# Nanobody substitutions at a charged surface of a fungal HMG box

The target, an HMG box domain-containing protein from Piromyces sp., presents a surface where leucines and phenylalanines lie among arginines and lysines. A binder must cover the greasy side chains without leaving the neighbouring charges buried and unpaired. All structures and binding changes described here are computed predictions, not observations.

Target sequence: MSSFQKRRRTPKHPSQPKHPSSAFLFYLREVRSGYVAQHPTKSLGFISKLISKAWKELSDEEKAIYVKKSEEDKIRYNNEKKIWEEEMAKKKNNSNC

Starting nanobody: QVQLVESGGGLVQAGGSLRLSCAASGSSSGIFAIGWYRQAPGKQRELVAVIDDFYRPEYADSVEGRSTISSDNAKNTVYLQLSSLKPEDTAVYYCNAEYLSDRYGFIGDDYWGQGTQVTVSS

Modelled complex:
Amino acid sequence: MSSFQKRRRTPKHPSQPKHPSSAFLFYLREVRSGYVAQHPTKSLGFISKLISKAWKELSDEEKAIYVKKSEEDKIRYNNEKKIWEEEMAKKKNNSNC
Amino acid sequence: QVQLVESGGGLVQAGGSLRLSCAASGSSSGIFAIGWYRQAPGKQRELVAVIDDFYRPEYADSVEGRSTISSDNAKNTVYLQLSSLKPEDTAVYYCNAEYLSDRYGFIGDDYWGQGTQVTVSS
């Protein structure tokens, strides 16, 4: 998922909604600063692989908060996508292009 | 595959400022995070700053308070603004793009640019 395509601008035009984040991505966001501090010479990909290993070792109970965040984000995405698709359909009809 | 091009490096006096750019092209839509790294002569490459999928910046202690990482999604470009530059900031600066290749959260490949030289004279 590309962070360069996100809806930070409030616009004259609607932007495509940001894709939902997985539970792992919510975990990664919470712990990455600690991993970076301990491994300042390692690439982002290397750091994320370390975090992935730690994620796989978490219990279902430890994962639960991140699973919940991911489920809430899917709901956010679905709602925003519905609005965005309606706006795109309206523009297509109006522009006849 | 993604291509990264750094620019904005050069020679600057101590106390000055530079803005580095990391422009992403090719298959850039899969990029999850962009980090700036630097490598001074005789040292290992080290992280300077990172911005991720929600533009949540993180900074190395050595540049905290003197740097800002930001993104311009319209240009697929990440910027590193460095201010109050010191001779010890002299290094080749690289950007690193982390590519998300697995929708179940597995982080795939990362890609490096060729680097841009920053030289800070006293």
């Amino acid at each position: 998922m590309s962070s360069f395509q996100k809806r930070r601008r409030t616009p004259k035009h609607p932007s495509q909604p940001k894709h939902p984040s997985s539970a792992f991505l919510f975990y990664l966001r919470e712990v990455r600063s600690g991993y970076v501090a301990q491994h300042p010479t390692k690439s982002l990909g290397f750091i994320s692989k370390l975090i992935s290993k730690a994620w796989k070792e978490l219990s279902d109970e430890e994962k639960a908060i991140y699973v919940k965040k991911s489920e809430e984000d899917k709901i956010r995405y679905n709602n925003e996508k519905k609005i965005w698709e309606e706006e795109m359909a309206k523009k297509k009809n109006n522009s006849n292009c | 595959q993604v291509q990264l091009v750094e620019s904005g490096g050069g020679l600057v006096q101590a106390g000055g400022s530079l803005r580095l750019s990391c422009a992403a092209s090719g298959s850039s839509s899969g990029i999850f995070a962009i980090g700036w790294y630097r490598q001074a002569p005789g040292k290992q490459r080290e992280l300077v700053a990172v911005i991720d999928d929600f533009y949540r910046p993180e900074y190395a202690d050595s540049v905290e308070g003197r740097s800002t990482i930001s993104s311009d999604n319209a240009k697929n470009t990440v910027y590193l603004q460095l201010s109050s530059l010191k001779p010890e900031d002299t290094a080749v600066y690289y950007c690193n793009a982390e590519y998300l290749s697995d929708r179940y959260g597995f982080i795939g490949d990362d890609y490096w640019g060729q680097g841009t030289q920053v030289t800070v004279s006293s």

Numbering runs sequentially along each chain rather than following an antibody scheme. Substitutions are always in the binder, and target residues are labelled as such.

## Round 1

Arg56 to Ala removes a CDR2 hydrogen bond to the backbone of target Arg29. In CDR3, Glu98 to Gln alters a partner of target Leu44, Gly45 and Ser48, and Gly105 to Leu enlarges a residue grazing target Phe24. Should the binder carry all three, its predicted affinity will fall, so the starting design stays.

The binder shifts. Gln98 keeps the glutamate's contacts, but Ala56 and Leu105 find no steady partner, so losing the arginine's grip may be the cost.

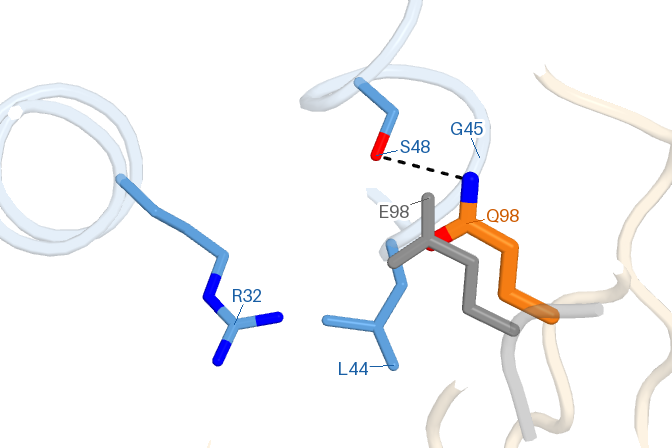
Glu98 to Gln near target Arg32, Leu44, Gly45 and Ser48, with the old side chain gray, the new one orange and target residues blue. These views use one predicted model apiece and draw its polar contacts as dashes; the description keeps to bonds found in a majority of the models.

## Round 2

The binder is changed by Ile31 to Arg and Gly35 to Arg in CDR1, and Tyr104 to Val in CDR3. Ile31 rests on target Phe4, Gly35 brushes target Leu44, and Tyr104 has no stable contact. What follows for predicted binding is severe impairment.

No reliable complex emerges. The added arginines may be repelled by this basic target, and position 35 may lack room.

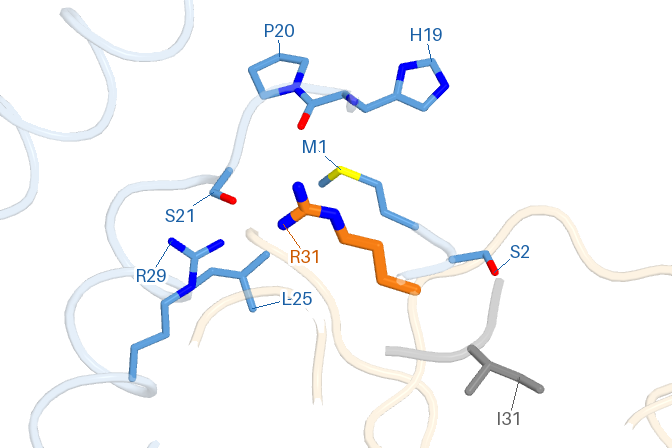
Ile31 to Arg, overlaid on the earlier pose, near target His19, Pro20, Leu25 and Arg29.

## Round 3

Ser29 to Asn changes a free CDR1 residue, Asp52 to Asn a CDR2 residue salt-bridged to target Arg32, and Glu98 to Ile the hydrogen-bond partner of target Ser48. Predicted affinity turns out far lower.

The binder's placement becomes uncertain. Removing two acids near target Arg32 plausibly leaves its charge uncompensated.

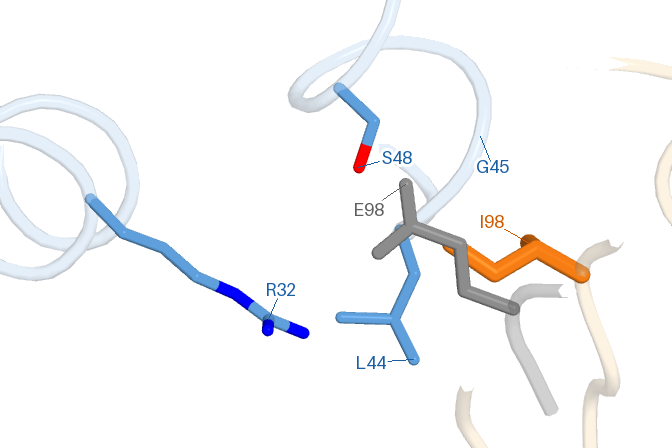
Glu98 to Ile beside target Arg32, Leu44, Gly45 and Ser48.

## Round 4

Phe32 to Val shrinks a CDR1 side chain lying against target Leu25 and Leu28. Glu58 to Thr shortens a CDR2 neighbour of target Ser33, and Phe106 to Ile changes an unengaged CDR3 residue. Think of the set as an upgrade to predicted binding; it becomes the best design so far.

Val32 retains target Leu25, and Thr58 retains target Ser33. The binder shifts, giving up Arg56's backbone hydrogen bond while Glu98 gains a salt bridge to target Arg32. Smaller side chains may permit a better seating, though no single substitution can be credited.

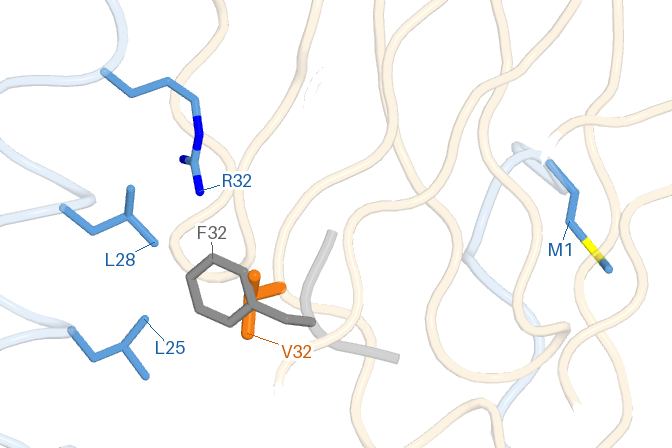
Phe32 to Val beside target Leu25, Leu28 and Arg32.

## Round 5

In CDR3, Asn96 to Glu lengthens a residue hydrogen-bonded to the backbone of target Leu44, and Leu100 to Phe enlarges one skimming target Leu25 and Leu28. With both, modelled affinity holds about steady, and the round 4 design stays.

Glu96 preserves the hydrogen bond, while Phe100 covers target Phe24, Leu25 and Leu28. The extra contact brings no evident gain.

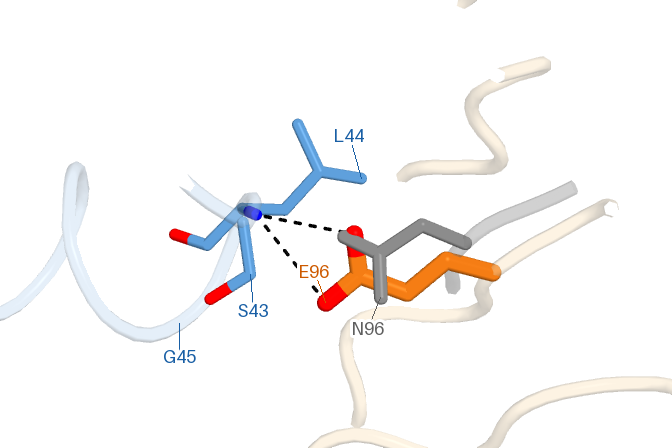
Asn96 to Glu beside target Ser43, Leu44 and Gly45.

## Round 6

Ile34 to Leu and Arg56 to Tyr alter residues only lightly touching target Leu44 and Arg29, respectively. Asn96 to Leu removes the amide bonded to the backbone of target Leu44. What follows is a large loss of predicted binding.

The binder docks differently, with Tyr56 against target Phe24 and Trp55, and Leu96 against target His19. Leucine cannot supply the side-chain hydrogen bond that asparagine and glutamate both make, which may release the original pose.

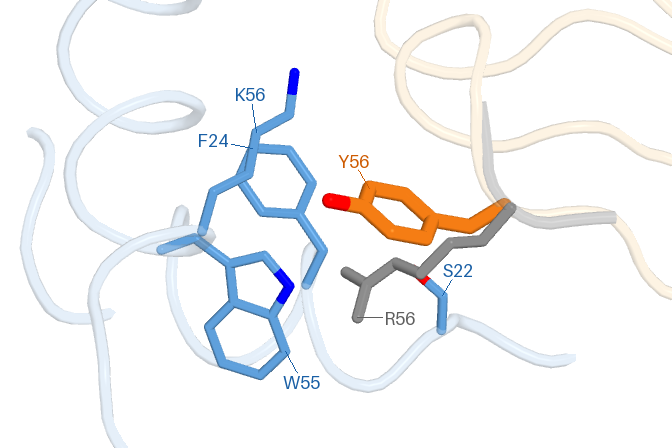
Arg56 to Tyr, with the old binder overlaid on the new pose, near target Ser22, Phe24, Trp55 and Lys56.

## Round 7

Ala33 to Asp puts a charge at the fringe of target Arg32 and Leu44. Ile107 to Leu reshapes a contact with target Phe24 and Ser48, and Asp110 to Leu removes hydrogen bonds to target Ser43 and the Gly45 backbone. Computed affinity turns out much lower.

No dependable pose remains. Losing Asp110's polar anchor is a plausible cause, although the other substitutions may contribute.

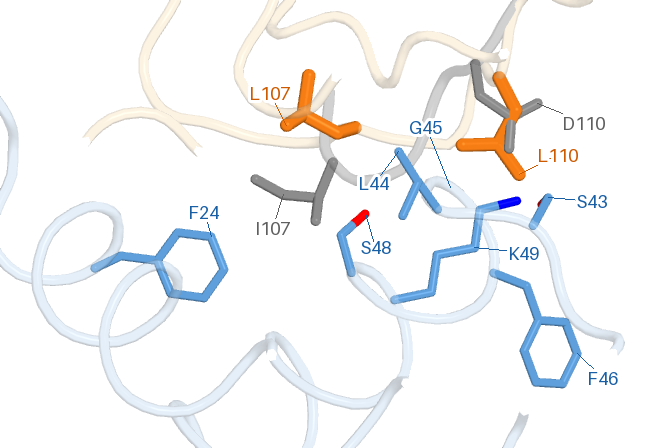
Asp110 to Leu and Ile107 to Leu, overlaid on the earlier pose, near target Phe24, Ser43, Gly45 and Ser48.

## Round 8

Gly35 to Thr adds a side chain close to target Leu44, and Asp53 to Asn neutralises a CDR2 residue salt-bridged to target Arg29. Think of the pair as a major downgrade to predicted binding.

The complex cannot be modelled with confidence. Either crowding at position 35 or the lost charge pair could explain this.

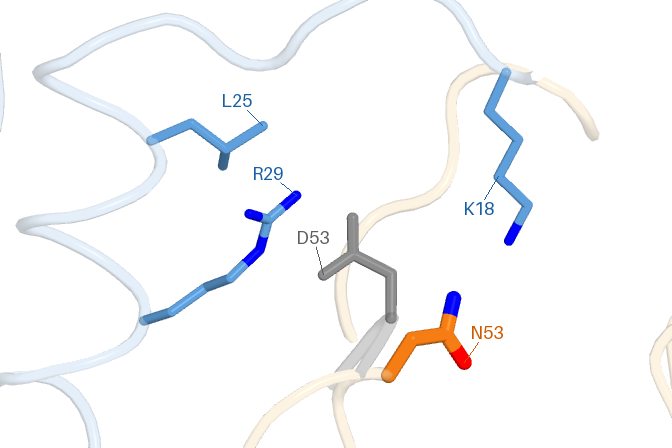
Asp53 to Asn, overlaid on the earlier pose, near target Lys18, Leu25 and Arg29.

## Round 9

Val50 to Ile adds bulk against target Arg32 and Leu44. Glu98 to Arg reverses a charge paired with target Arg32, and Asp110 to Gln alters the anchor at target Ser43 and Gly45. Should the binder carry these, its expected affinity will fall sharply.

No convincing arrangement is found. Arg98 would face a like charge, and glutamine may be too long to reproduce Asp110's bonds.

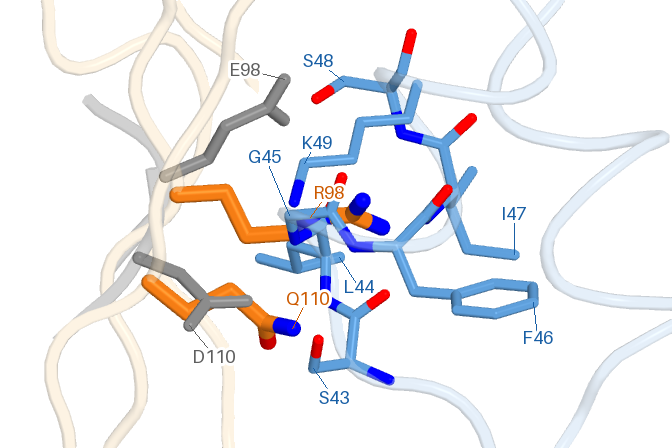
Glu98 to Arg and Asp110 to Gln, overlaid on the earlier pose, near target Ser43, Leu44, Gly45 and Ser48.

## Round 10

The binder is changed by Ala33 to Met near target Leu44, Phe54 to Trp against target Phe26 and Arg29, and Asp110 to His at target Ser43 and Gly45. What follows for modelled binding is heavy impairment.

The docking is unresolved. All three side chains grow, so crowding is possible, and Asp110 is again lost.

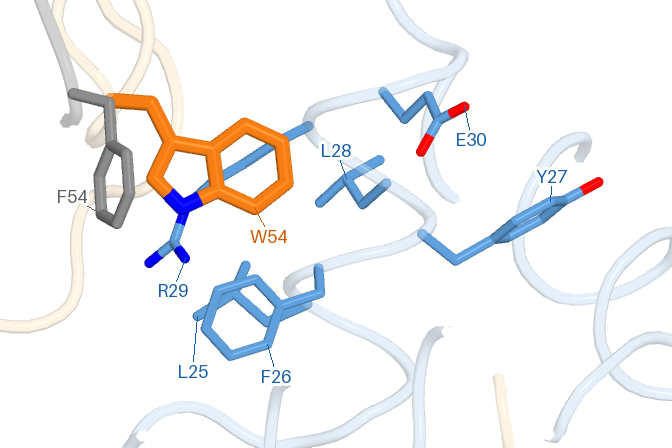
Phe54 to Trp, overlaid on the earlier pose, near target Leu25, Phe26, Arg29 and Glu30.

## Round 11

Asp53 to Asn removes the charge paired with target Arg29, and Arg56 to Asp reverses one at that residue's edge. Gly108 to Gln adds bulk where CDR3 skirts target Gly45, Ser48 and Lys49. Predicted affinity turns out far lower.

No trustworthy pose results. Sharing Asn53 with round 8 points to the lost salt bridge, without isolating it.

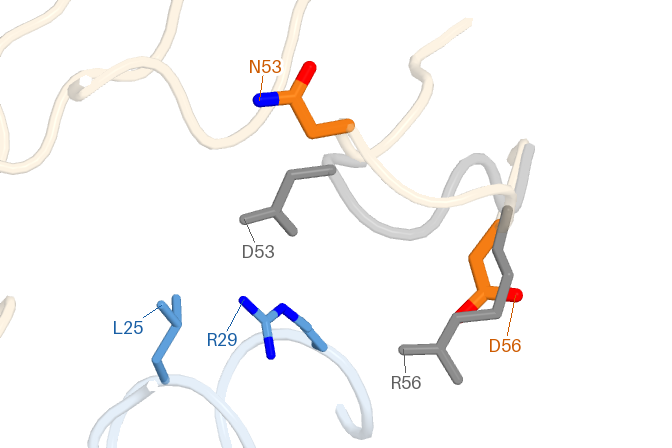
Arg56 to Asp and Asp53 to Asn, overlaid on the earlier pose, near target Leu25 and Arg29.

## Round 12

In CDR2, Phe54 to Arg replaces a ring lying on target Phe26 and Arg29, and Pro57 to Thr changes a residue with no lasting contact. Think of this pair as an upgrade to computed binding, carried forward as the best design so far.

Arg54 hydrogen-bonds to target Ser21 and still lies along target Arg29, despite the like charges of target Arg29 and Arg76. Leu100 now reaches target Phe24. Thr57 touches nothing steadily but may let the loop relax, so the credit cannot be divided.

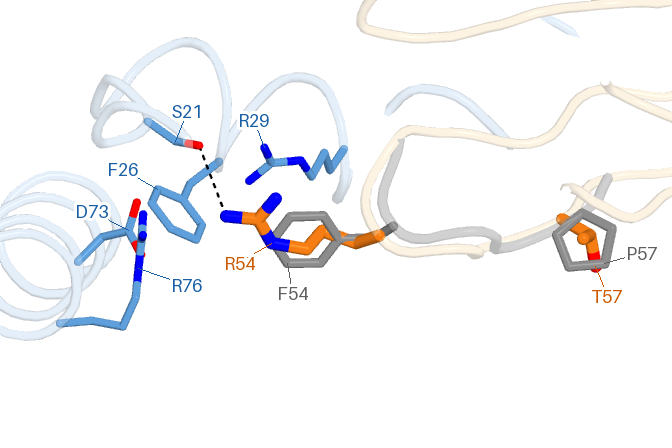
Phe54 to Arg and Pro57 to Thr, with target Ser21, Phe26, Arg29, Asp73 and Arg76.

## Round 13

Glu98 to Leu removes the salt bridge to target Arg32 and the hydrogen bond to target Ser48. Arg103 to Pro and Tyr104 to Asp change unengaged CDR3 residues. Should the binder carry these, its predicted affinity will hold roughly steady, and the round 12 design stays.

Leu98 nestles against target Leu28, Leu44 and Ser48, while Pro103 and Asp104 merely graze target Ser22. Hydrophobic contact apparently offsets the lost polar bonds.

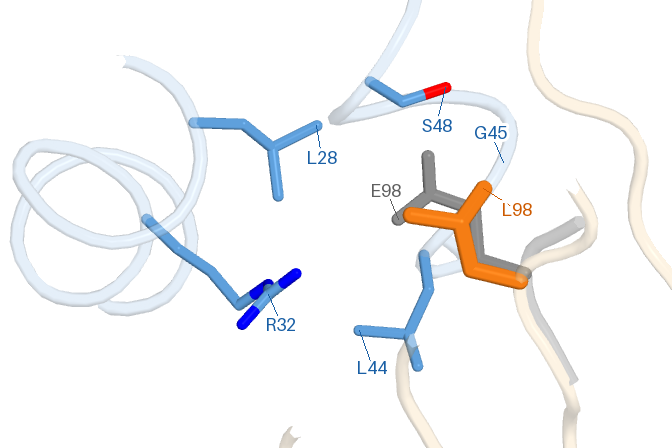
Glu98 to Leu among target Leu28, Arg32, Leu44, Gly45 and Ser48.

## Round 14

Glu98 to Leu again replaces the partner of target Arg32, now with Leu100 to Phe at the contact with target Phe24. What follows for predicted binding is essentially no net effect.

Together the new side chains cover target Phe24, Leu25, Leu28 and Leu44. Ile106 takes over from Ile107 on target Phe24, suggesting that contact is partly just redistributed.

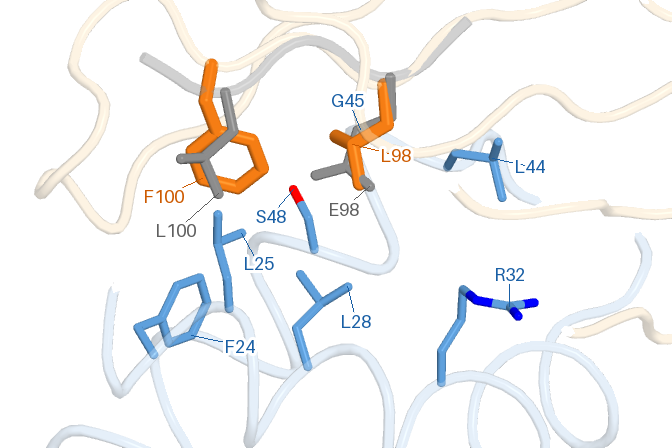
Glu98 to Leu and Leu100 to Phe near target Phe24, Leu25, Leu28 and Leu44.

## Round 15

Glu98 to Leu, facing target Arg32 and Ser48, is paired with Ile107 to Asp, which replaces a hydrophobic contact with target Phe24 and Ser48. Modelled affinity turns out about unchanged.

Asp107 has no steady partner, but Ile106 covers target Phe24 and the Gly108 backbone bonds to target Lys49. The loop seems able to compensate.

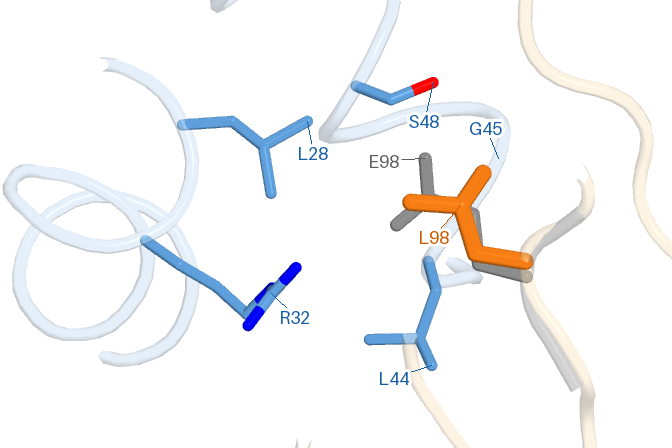
Glu98 to Leu beside target Leu28, Arg32, Leu44 and Ser48.

## Round 16

Arg54 to Tyr replaces the hydrogen-bond partner of target Ser21, and Leu100 to Phe enlarges the residue on target Phe24. Think of these as roughly neutral for predicted binding.

Tyr54 lies against target Phe26 and Arg29, Phe100 adds target Leu25, and Asp53 pairs with target Lys18. Arginine therefore appears dispensable at position 54.

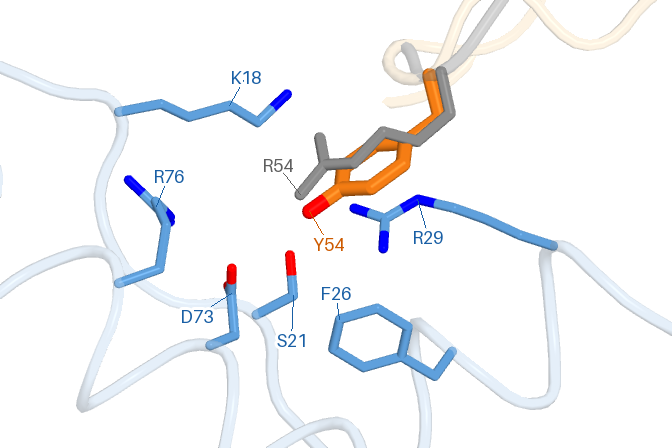
Arg54 to Tyr near target Lys18, Ser21, Phe26, Arg29 and Arg76.

## Round 17

Arg56 to Asp replaces a residue now bonded to the backbone of target Arg29 and salt-bridged to target Glu30. It comes with Glu98 to Leu, near target Arg32, and Leu100 to Phe, on target Phe24. Should the binder carry all three, its computed affinity will stay about level.

The binder shifts, and Asp56 only brushes target Arg32. Broader hydrophobic cover and a new hydrogen bond from Thr58 to target Arg32 may compensate. Tolerance of Asp56 here makes it a less likely cause of the round 11 loss.

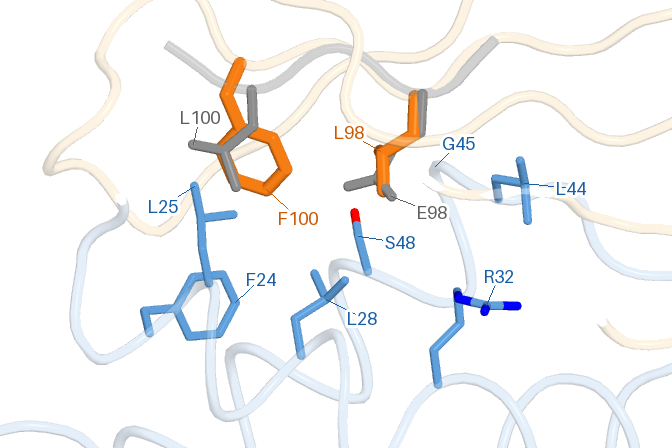
Glu98 to Leu and Leu100 to Phe with target Phe24, Leu25, Leu28, Arg32 and Leu44.

## What the predictions favor

The best design overall comes from round 12 and carries Phe32 to Val, Phe54 to Arg, Pro57 to Thr, Glu58 to Thr and Phe106 to Ile. Its interface is confidently modelled, and its predicted binding is far better than the starting design's.

Final sequence: QVQLVESGGGLVQAGGSLRLSCAASGSSSGIVAIGWYRQAPGKQRELVAVIDDRYRTTYADSVEGRSTISSDNAKNTVYLQLSSLKPEDTAVYYCNAEYLSDRYGIIGDDYWGQGTQVTVSS

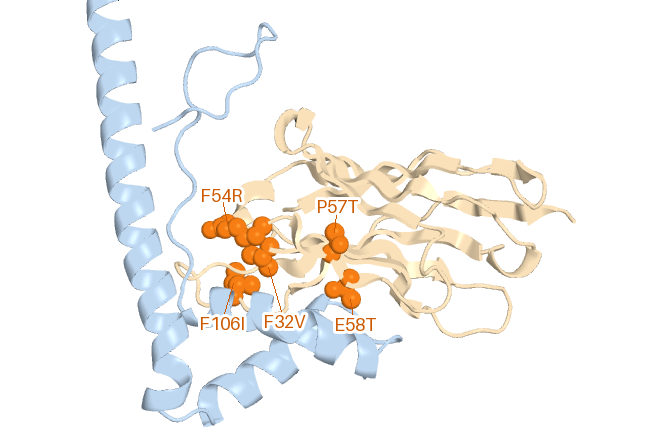
The final complex, with the target pale blue, the binder pale orange and side chains that differ from the start shown as orange spheres.

The predictions favor a polar grip on the target segment from Pro40 to Gly45. Binder Asp110 bonds to target Ser43 and Gly45, and Asn or Glu at position 96 bonds to the target Leu44 backbone. Framework Tyr37, Gln44, Leu47 and Trp112 support this grip but remain untested. In CDR2, acidic Asp52 and Asp53 pair with target Arg32 and Arg29.

Elsewhere there is latitude. Position 54 accepts Arg or Tyr, position 98 Glu or Leu, and position 100 Leu or Phe, while Ile106 or Ile107 can cover target Phe24. Smaller residues at positions 32 and 58 accompany a predicted gain, whereas extra hydrophobic cover from CDR3 brings none.

The predictions disfavor replacing Asp52, Asp53 or Asp110, enlarging Ala33 or Gly35, and placing Leu at position 96 or Arg at position 98. Each of these appears only alongside other substitutions, so its individual cost remains an inference.